# Designing a Minibinder Against the Ribonuclease P Protein Component of Cytophagales

The target is the ribonuclease P protein component from Cytophagales, possibly one domain of it: MPSGVSASAEEKPEQKVRSYSFPKEEHLCRKKLIDELFGRGSSFGLYPLRLVWLPTDASVAAPPQVLVSVSKRSFKRAVDRNELKRLMREAYRLNKHRLTEAAGGHSIGQLAIIYTGKEKKPFALVEKKLISGLERLLTEPYVAPATKDRKKRP

The starting minibinder, which served as the first working design, has this sequence: QELSVEEKKKILLEALSKVLSDKEVKAVEKLLKENPSLIDRIFEKLEQDGNRTFDESLEQFVLRTMAYFDESDDDEEEGIAFLKSFAN

Predicted starting complex, target first:
């Protein structure tokens, strides 16, 4: 009995099943990469978030390396900061495909998602602003640092 | 007009206080006292980028510092180590 005849024609395993995972290898934790991001990255704010981002070569196949951060000044209790970080990671993992499956714009190497709000905002607002931020950064002008040349001649 | 060491410290500590805890700000203040050249080297870095205003560079530095302090739960070691790297 040929029961599977009609189902497999349009199947591309990775394209059919979009991953919403945010595994540890995508977490930005390497000092060199963090230093590059904040040293050369561009940033913009979309309250209650600020995004710091660094493009990479379009030929690089690796996913973005991402960190989330919450101000200890704004949220003195670790439980509140950890709750916000969970919300921010959740919003990212549900929407990271907007970077990884984009047809054009920047290829993103590193990203920092920073909570700049003074109060906890509901998930819906955090997600809405993150979506807007992710879509904006694909075409946001990247301003590379302008390091001054040093004369090293004897 | 050239900023004094004390003016630079005040500017940096006020900016960091917007994102760091009181304990973390005190740790940075102690570090700056123990390393007299550090504040000037930080400000040199903040002034090197011709494509950014000083305020933009300071904000990005503050966020970078915050990220390092936030990397370890209540451990200040990564934030302090990052700031110390400018002393060399």
């Amino acid at each position: 009995m040929p029961s599977g005849v009609s189902a497999s024609a349009e199947e591309k395993p990775e394209q059919k099943v979009r991953s919403y995972s945010f595994p540890k290898e995508e977490h930005l934790c390497r000092k060199k990469l963090i230093d590059e991001l904040f040293g050369r990255g561009s940033s913009f704010g979309l309250y209650p978030l600020r995004l710091v981002w660094l493009p990479t070569d379009a030929s690089v196949a690796a996913p973005p390396q991402v960190l989330v951060s919450v101000s200890k000044r704004s949220f003195k209790r670790a439980v509140d900061r950890n709750e916000l970080k969970r919300l921010m990671r959740e919003a990212y993992r549900l929407n990271k495909h907007r970077l990884t499956e984009a047809a054009g714009g920047h290829s993103i190497g590193q990203l920092a998602i920073i909570y700049t709000g003074k109060e906890k905002k509901p998930f819906a607002l955090v997600e809405k602003k993150l979506i807007s931020g992710l879509e904006r950064l694909l075409t946001e002008p990247y301003v590379a640092p302008a390091t001054k040349d040093r004369k090293k001649r004897p | 007009q050239e900023l004094s060491v004390e003016e630079k410290k005040k500017i940096l500590l006020e900016a960091l206080s917007k994102v760091l805890s009181d304990k973390e700000v005190k740790a940075v203040e102690k570090l700056l006292k123990e390393n007299p050249s550090l504040i000037d080297r930080i400000f040199e870095k903040l002034e090197q980028d011709g494509n950014r205003t000083f305020d933009e560079s300071l904000e990005q530095f503050v966020l970078r510092t915050m990220a390092y302090f936030d990397e370890s739960d209540d451990d200040e070691e990564e934030g302090i180590a990052f700031l110390k790297s400018f002393a060399n």

Every structure and every binding effect described here was inferred by computation, not observed in an experiment.

## Helix 4 against the target's 69–71 segment

The first design carried Ser21Thr + Met66Phe. With this pair, predicted binding came out far weaker than for the working design. Binder Met66, on helix 4, had lain against target Ser69, Val70 and Ser71, while Ser21, in a loop, made only slight contact with target Lys72 and Arg73. In the new design the model could not settle on a dependable placement of the binder, so no replacement contacts can be described. Phenylalanine's bulky, rigid ring may have suited the space less well than flexible methionine, but the two mutations were not separated. The starting design remained the working design.

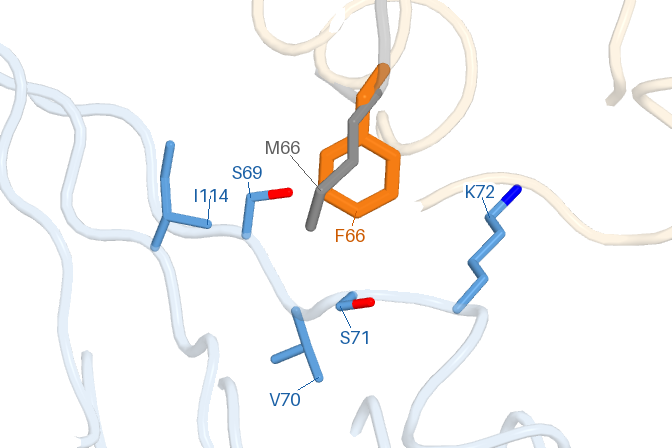
Binder mutation Met66Phe, with the old side chain in gray, the new one in orange and target residues Ser69, Val70, Ser71, Lys72 and Ile114 in blue. In every panel, a dashed line is a polar contact in that particular model; only those that persist from model to model count as bonds in the text.

The next design paired the same helix mutation with a different loop residue: Ser21Asn + Met66Phe. Per the model, this combination probably lowered affinity for the target by a wide margin. Again the predicted complex lost its definition, and with it both the methionine's contacts along target Ser69–Ser71 and the loop's light touch on Lys72 and Arg73. Met66Phe was common to both designs, which makes it a reasonable suspect, though neither design tested it alone. The working design was unchanged.

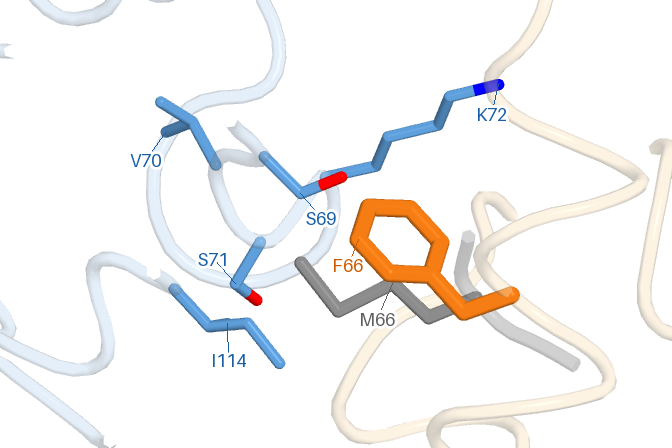
Binder mutation Met66Phe, here alongside Ser21Asn, near target residues Ser69, Val70, Ser71, Lys72 and Ile114.

## The far end of helix 4 and the loop after helix 1

Leu20Tyr + Tyr68Trp changed two separate places. Adding the pair to the binder should make binding much weaker, according to the prediction. Leu20 sits in a loop, where its backbone hydrogen-bonded to target Arg73. Tyr68, on helix 4, rested against target Lys31 and Ile34, and its side chain hydrogen-bonded to Asp35 and to the backbone of Lys31. None of this could be traced in the new design, whose pose was unreliable. Both incoming side chains are larger than those they replaced, so crowding is one possible cause, at either site or both. The starting design was kept.

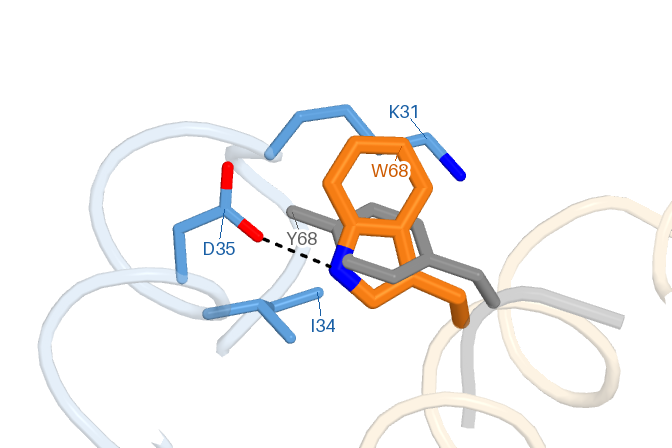
Binder mutation Tyr68Trp beside target residues Lys31, Ile34 and Asp35.

## Met66 and Arg64 on helix 4

Met66Ser was made by itself. The mutation was predicted to compromise affinity for the target severely. Methionine had covered target Ser69, Val70 and Ser71 with a long, nonpolar side chain; with serine, no trustworthy arrangement of the two proteins emerged. Serine is short and polar, so it probably could not replace that contact. Because nothing else was altered, this loss belongs to position 66. The working design stayed as it was.

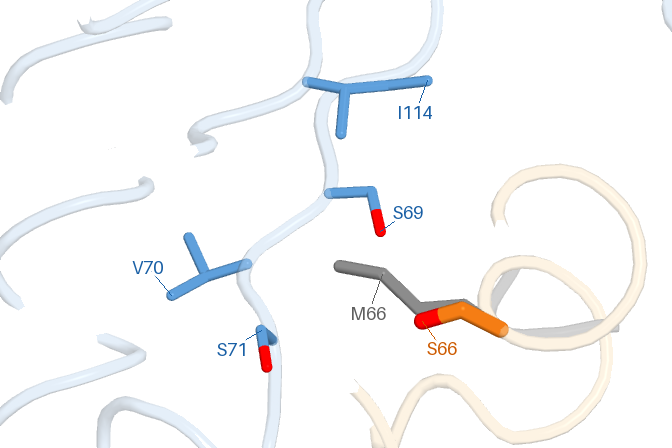
Binder mutation Met66Ser near target residues Ser69, Val70, Ser71 and Ile114.

Arg64Lys + Met66Ala altered two residues on the same helix. The effect on predicted binding was strongly detrimental. Arg64 had formed a salt bridge with target Asp35 and lain against Phe38, while Met66 held its usual place over Ser69–Ser71. The model gave no confident interface for the new pair. Lysine preserves arginine's positive charge, whereas alanine removes most of methionine's bulk, so the change at 66 may have mattered more; the design itself cannot settle the point. The starting design was still the one to build on.

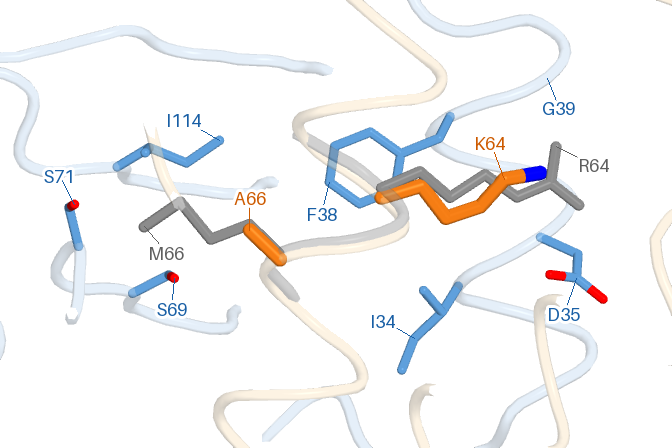
Binder mutations Arg64Lys and Met66Ala near target residues Ile34, Asp35, Phe38, Gly39, Ser69, Ser71 and Ile114.

## The middle of helix 4 and its neighbors

Ala67Val enlarged a small side chain on helix 4. When it was introduced into the working design, predicted binding to the target improved. Ala67 had touched target Phe38. Valine kept that contact and also reached target Leu67, a strand residue that happens to share its number. The likely benefit is extra nonpolar surface set against two nonpolar target residues. This design became the working design, and Val67 was carried forward.

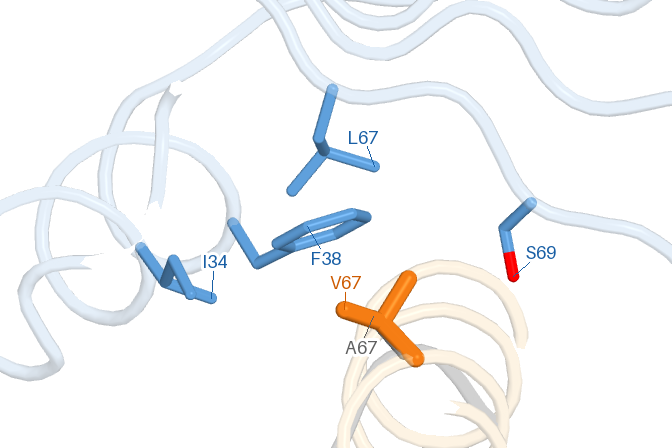
Binder mutation Ala67Val near target residues Ile34, Phe38, Leu67 and Ser69.

Gln60His + Tyr68Leu came next, both on helix 4. With them, predicted binding came out about equal to that of the working design. Gln60's side chain had hydrogen-bonded to the backbone of target Phe38 and Gly41. Histidine kept the Phe38 bond, lost the one to Gly41, and gained a hydrogen bond to Ser43 and contact with Ser42. Leu68 still met target Ile34 but gave up tyrosine's contact with Lys31 and its hydrogen bonds. Gains at 60 may have offset losses at 68. The Ala67Val design was retained.

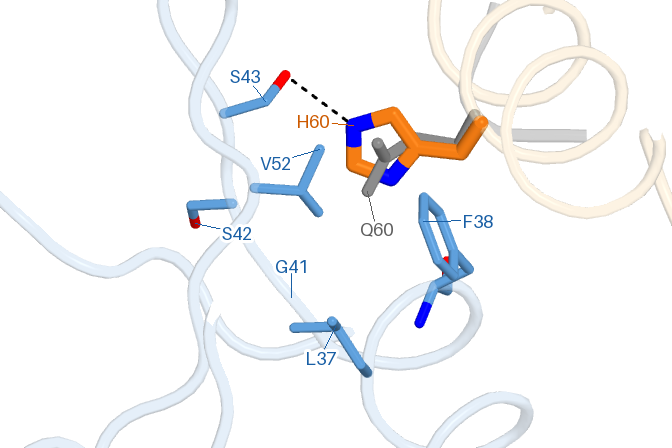
Binder mutation Gln60His near target residues Leu37, Phe38, Gly41, Ser42, Ser43 and Val52.

Lys18Met + Arg64Gln removed two positive charges, one on helix 1 and one on helix 4. Per the model, the pair probably boosted affinity for the target. Residue 18 only grazed target Ser71 and Arg73, both before and after. At 64, the salt bridge with target Asp35 gave way to a hydrogen bond with the same residue, and contact with Phe38 persisted. Binder Ser72 also gained a backbone hydrogen bond to target Lys72. Taking a lysine away from positively charged Arg73 may have helped, but the credit cannot be divided. This became the working design, with Met18, Gln64 and Val67 in place.

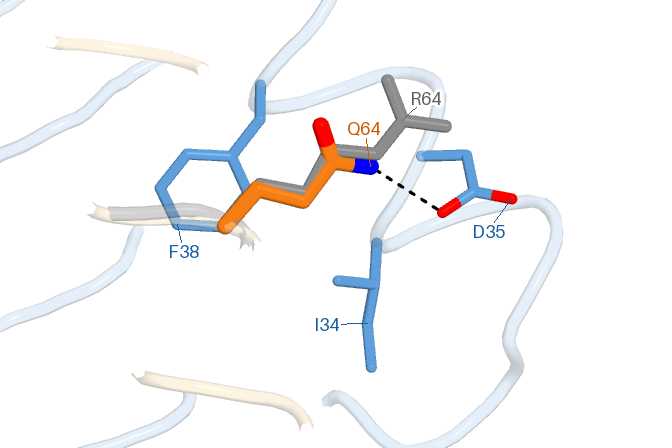
Binder mutation Arg64Gln near target residues Ile34, Asp35 and Phe38.

## The Gly50 loop and Gln60

Gly50Glu placed an acidic side chain in a binder loop. Adding it should make binding no different, by the model's estimate. The mutual backbone hydrogen bonding between residue 50 and target Ala146 survived, and the glutamate side chain came to lie against Ala146 and Lys148. Meanwhile, neighboring binder Asn51 lost its own contact with Ala146. The new contact, which brings opposite charges together at Lys148, may simply have balanced that loss. The working design did not change.

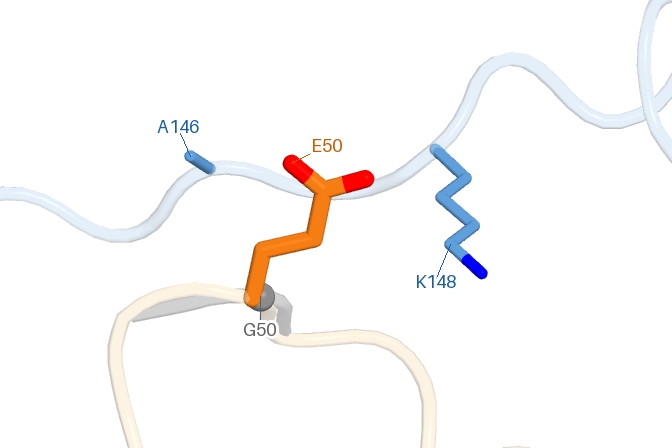
Binder mutation Gly50Glu near target residues Ala146 and Lys148.

Gln60Asn shortened a helix 4 side chain. The mutation was predicted to spare affinity for the target. Asparagine has the same amide group as glutamine, and it still hydrogen-bonded to the backbone of target Phe38 and Gly41, which probably explains the result. Elsewhere, binder Glu59 gained contact with target Arg50, while Asp70 lost a hydrogen bond to the backbone of Val70. Gln60 stayed in the working design.

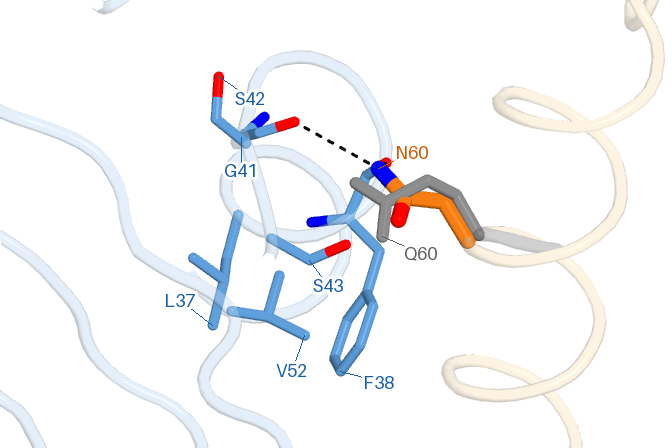
Binder mutation Gln60Asn near target residues Leu37, Phe38, Gly41, Ser42, Ser43 and Val52.

Asp49Ile + Gly50Glu changed adjacent loop residues. The effect on predicted binding was neutral. Asp49 had lain against target Pro145 and hydrogen-bonded to the backbone of Ala146; isoleucine, which has no polar side-chain group, made only slight contact there. Glu50 kept the backbone pairing with Ala146 and touched Ala146, Thr147 and Lys148, which may have compensated. Nearby, Asn51 lost contact with Ala146, and Arg52 exchanged a hydrogen bond to the backbone of Arg40 for one to Phe38. The earlier loop was retained.

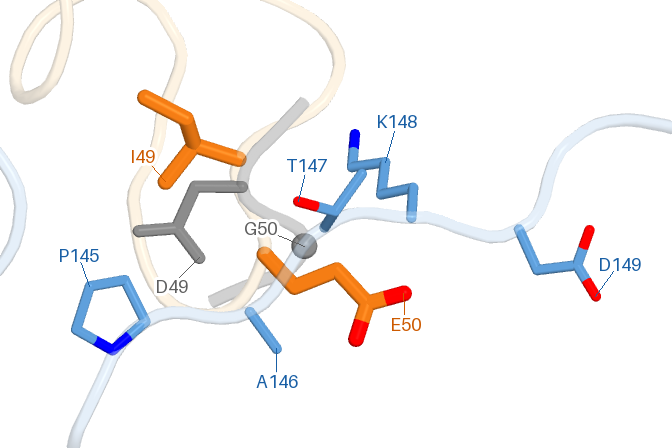
Binder mutations Asp49Ile and Gly50Glu near target residues Pro145, Ala146, Thr147, Lys148 and Asp149.

## Helix ends and the outer contacts

Glu71Met fell near the end of helix 4. When it was introduced into the working design, predicted binding was left essentially unchanged. Glu71 had no lasting contact with the target, and methionine managed only a faint one with Ile34. Binder Val19 lost its backbone pairing with target Lys72. With so little at stake at position 71 itself, a small effect is unsurprising. Glu71 was kept.

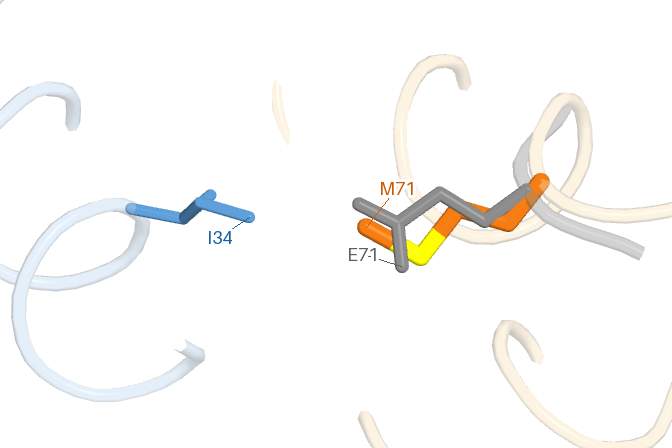
Binder mutation Glu71Met near target residue Ile34.

Glu47Gln neutralized a charge on helix 3. With it, predicted binding came out about equal to that of the working design. Residue 47 met the target through its backbone, hydrogen-bonded to Lys148, and this contact was the same in both designs. Since the side chain was not part of it, the substitution probably had little to disturb. The working design stood.

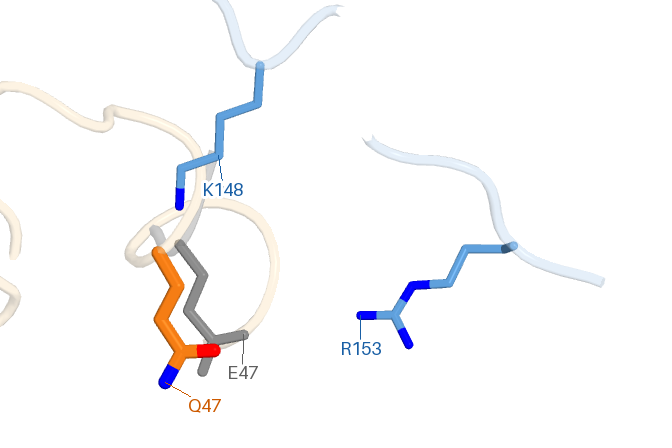
Binder mutation Glu47Gln near target residues Lys148 and Arg153.

Leu63Tyr + Phe69Tyr introduced two tyrosines on helix 4. Per the model, they probably did not alter affinity for the target. Tyr63 covered the same target residues as leucine had: Phe38, Arg50 and Ile114. Residue 69 kept its backbone hydrogen bond to Lys72, although binder Ser72 lost its own. Tyrosine's aromatic ring can supply nonpolar contact much as leucine does, a plausible reason for the tolerance at 63. Neither mutation was adopted.

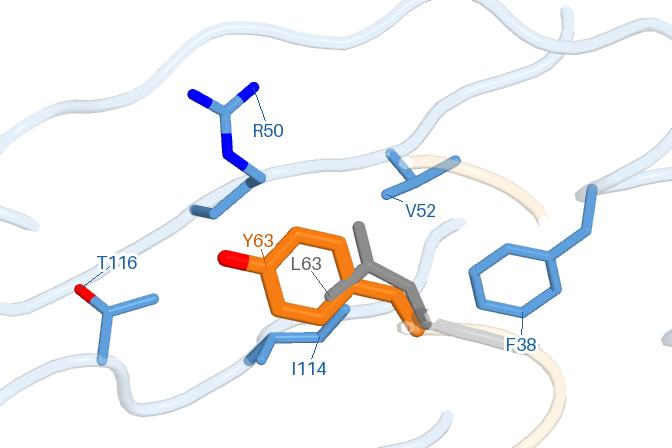
Binder mutation Leu63Tyr near target residues Phe38, Arg50, Val52, Ile114 and Thr116.

Gly50Glu + Glu59Asp combined the loop change with a shortened acid on helix 4. Adding both should make binding no different, the model suggested. Glu59 had formed a salt bridge with target Arg50; aspartate, shorter by one carbon, made no lasting contact. Glu50 again lay against Ala146 and Lys148, and Asn51 again lost Ala146. The contact at Lys148 may have made up for the missing salt bridge. Gly50 and Glu59 both remained.

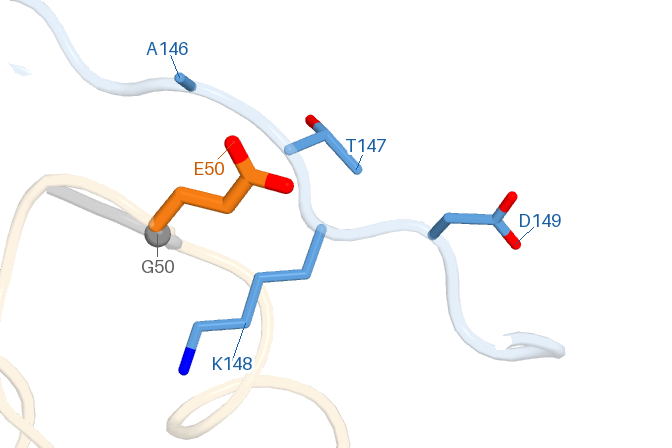
Binder mutation Gly50Glu, here alongside Glu59Asp, near target residues Ala146, Thr147, Lys148 and Asp149.

Met18Ile + Gly50Glu joined helix 1 to the same loop. The pair was predicted to spare affinity for the target. Isoleucine, like methionine, only brushed target Ser71 and Arg73. Glu50 kept its backbone pairing with Ala146 and lay against Lys148. Exchanging one nonpolar side chain for another at so light a contact probably counted for little. The working design was unchanged.

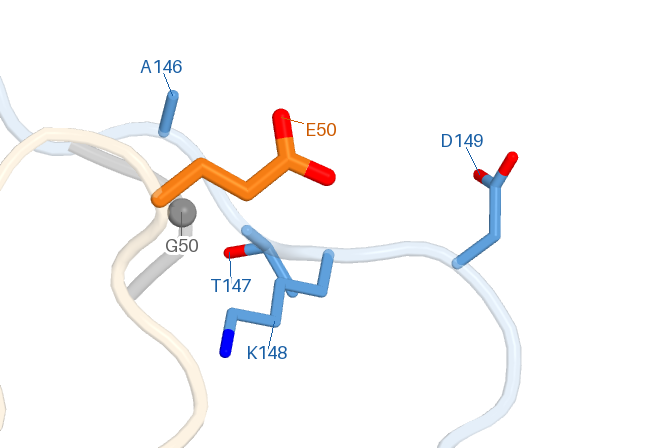
Binder mutation Gly50Glu, here alongside Met18Ile, near target residues Ala146, Thr147, Lys148 and Asp149.

Met18Ile + Asp73Leu altered helix 1 and the binder's C-terminal loop. The effect on predicted binding was neutral. Residue 18 behaved as before. Asp73 had lightly touched target Lys72, whereas Leu73 lightly touched Cys29 and Ile34. Binder Glu71 gained a salt bridge with target Lys85, but Ser72 lost its backbone hydrogen bond to Lys72, so gains and losses may have canceled. Neither mutation was carried forward.

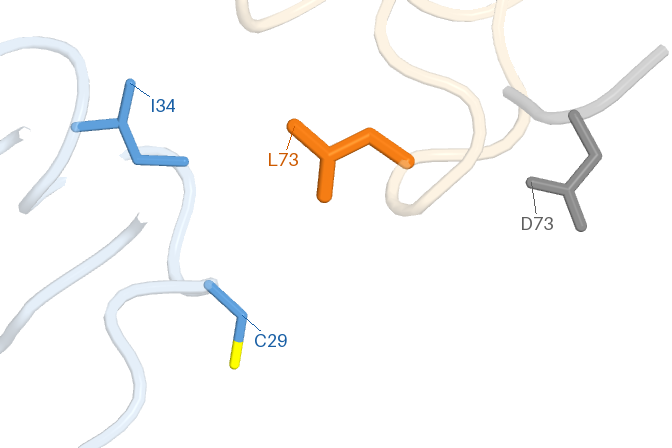
Binder mutation Asp73Leu near target residues Cys29 and Ile34, with the old binder laid onto the new pose.

Gly50Tyr put a large aromatic residue in the loop. When it was introduced into the working design, predicted binding was left essentially unchanged. The backbone pairing with target Ala146 held, and the tyrosine side chain rested against that residue. In exchange, the backbone hydrogen bonds from binder Glu47 and Gln48 to target Lys148 disappeared. The added contact may have paid for those losses. Gly50 was retained.

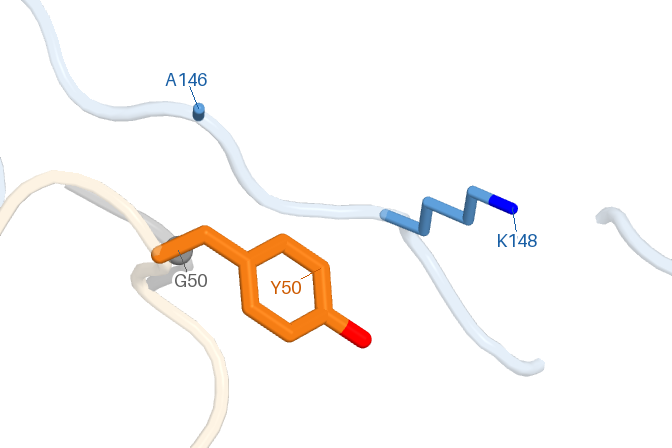
Binder mutation Gly50Tyr near target residues Ala146 and Lys148.

## The complete interface

The best design overall was the one carrying Lys18Met, Arg64Gln and Ala67Val. It was predicted to bind far better than the starting design, with a confidently modelled interface. Its sequence is: QELSVEEKKKILLEALSMVLSDKEVKAVEKLLKENPSLIDRIFEKLEQDGNRTFDESLEQFVLQTMVYFDESDDDEEEGIAFLKSFAN

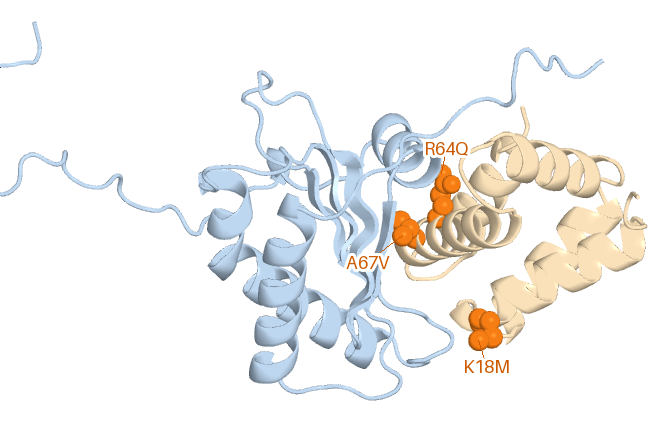
The whole final complex, with the target in pale blue, the binder in pale orange and the side chains that differ from the start as orange spheres.

## What this target wants from a binder

The predictions favor a helix that presents nonpolar side chains to the target's Phe38, Leu67 and Ile114, and to the segment from Ser69 to Ser71. Position 66 is the most sensitive one examined: methionine is favored, serine alone was very costly, and the designs with phenylalanine or alanine also failed, though each carried a second mutation. At 67, valine is favored over alanine. At 63, leucine serves well, and tyrosine appeared tolerable.

Around this core, polar side chains that can hydrogen-bond are useful. Glutamine or asparagine suits position 60, facing the backbone of Phe38 and Gly41. Glutamine at 64 suits Asp35, though its benefit was seen only together with Lys18Met. Tyrosine at 68 is a sound choice but perhaps not essential, since leucine was tolerated alongside Gln60His; tryptophan is a risk, with the doubt that Leu20Tyr came with it.

The target's Lys72, Arg73 and Lys85 face binder acids Asp22, Glu24 and Asp70, a sensible match of charges that no mutation here tested. Loop residue 50 works mainly through its backbone, and glycine, glutamate and tyrosine all appeared acceptable. Above all, the predictions advise against disturbing Met66, and against assuming that a new contact improves binding when another is lost nearby.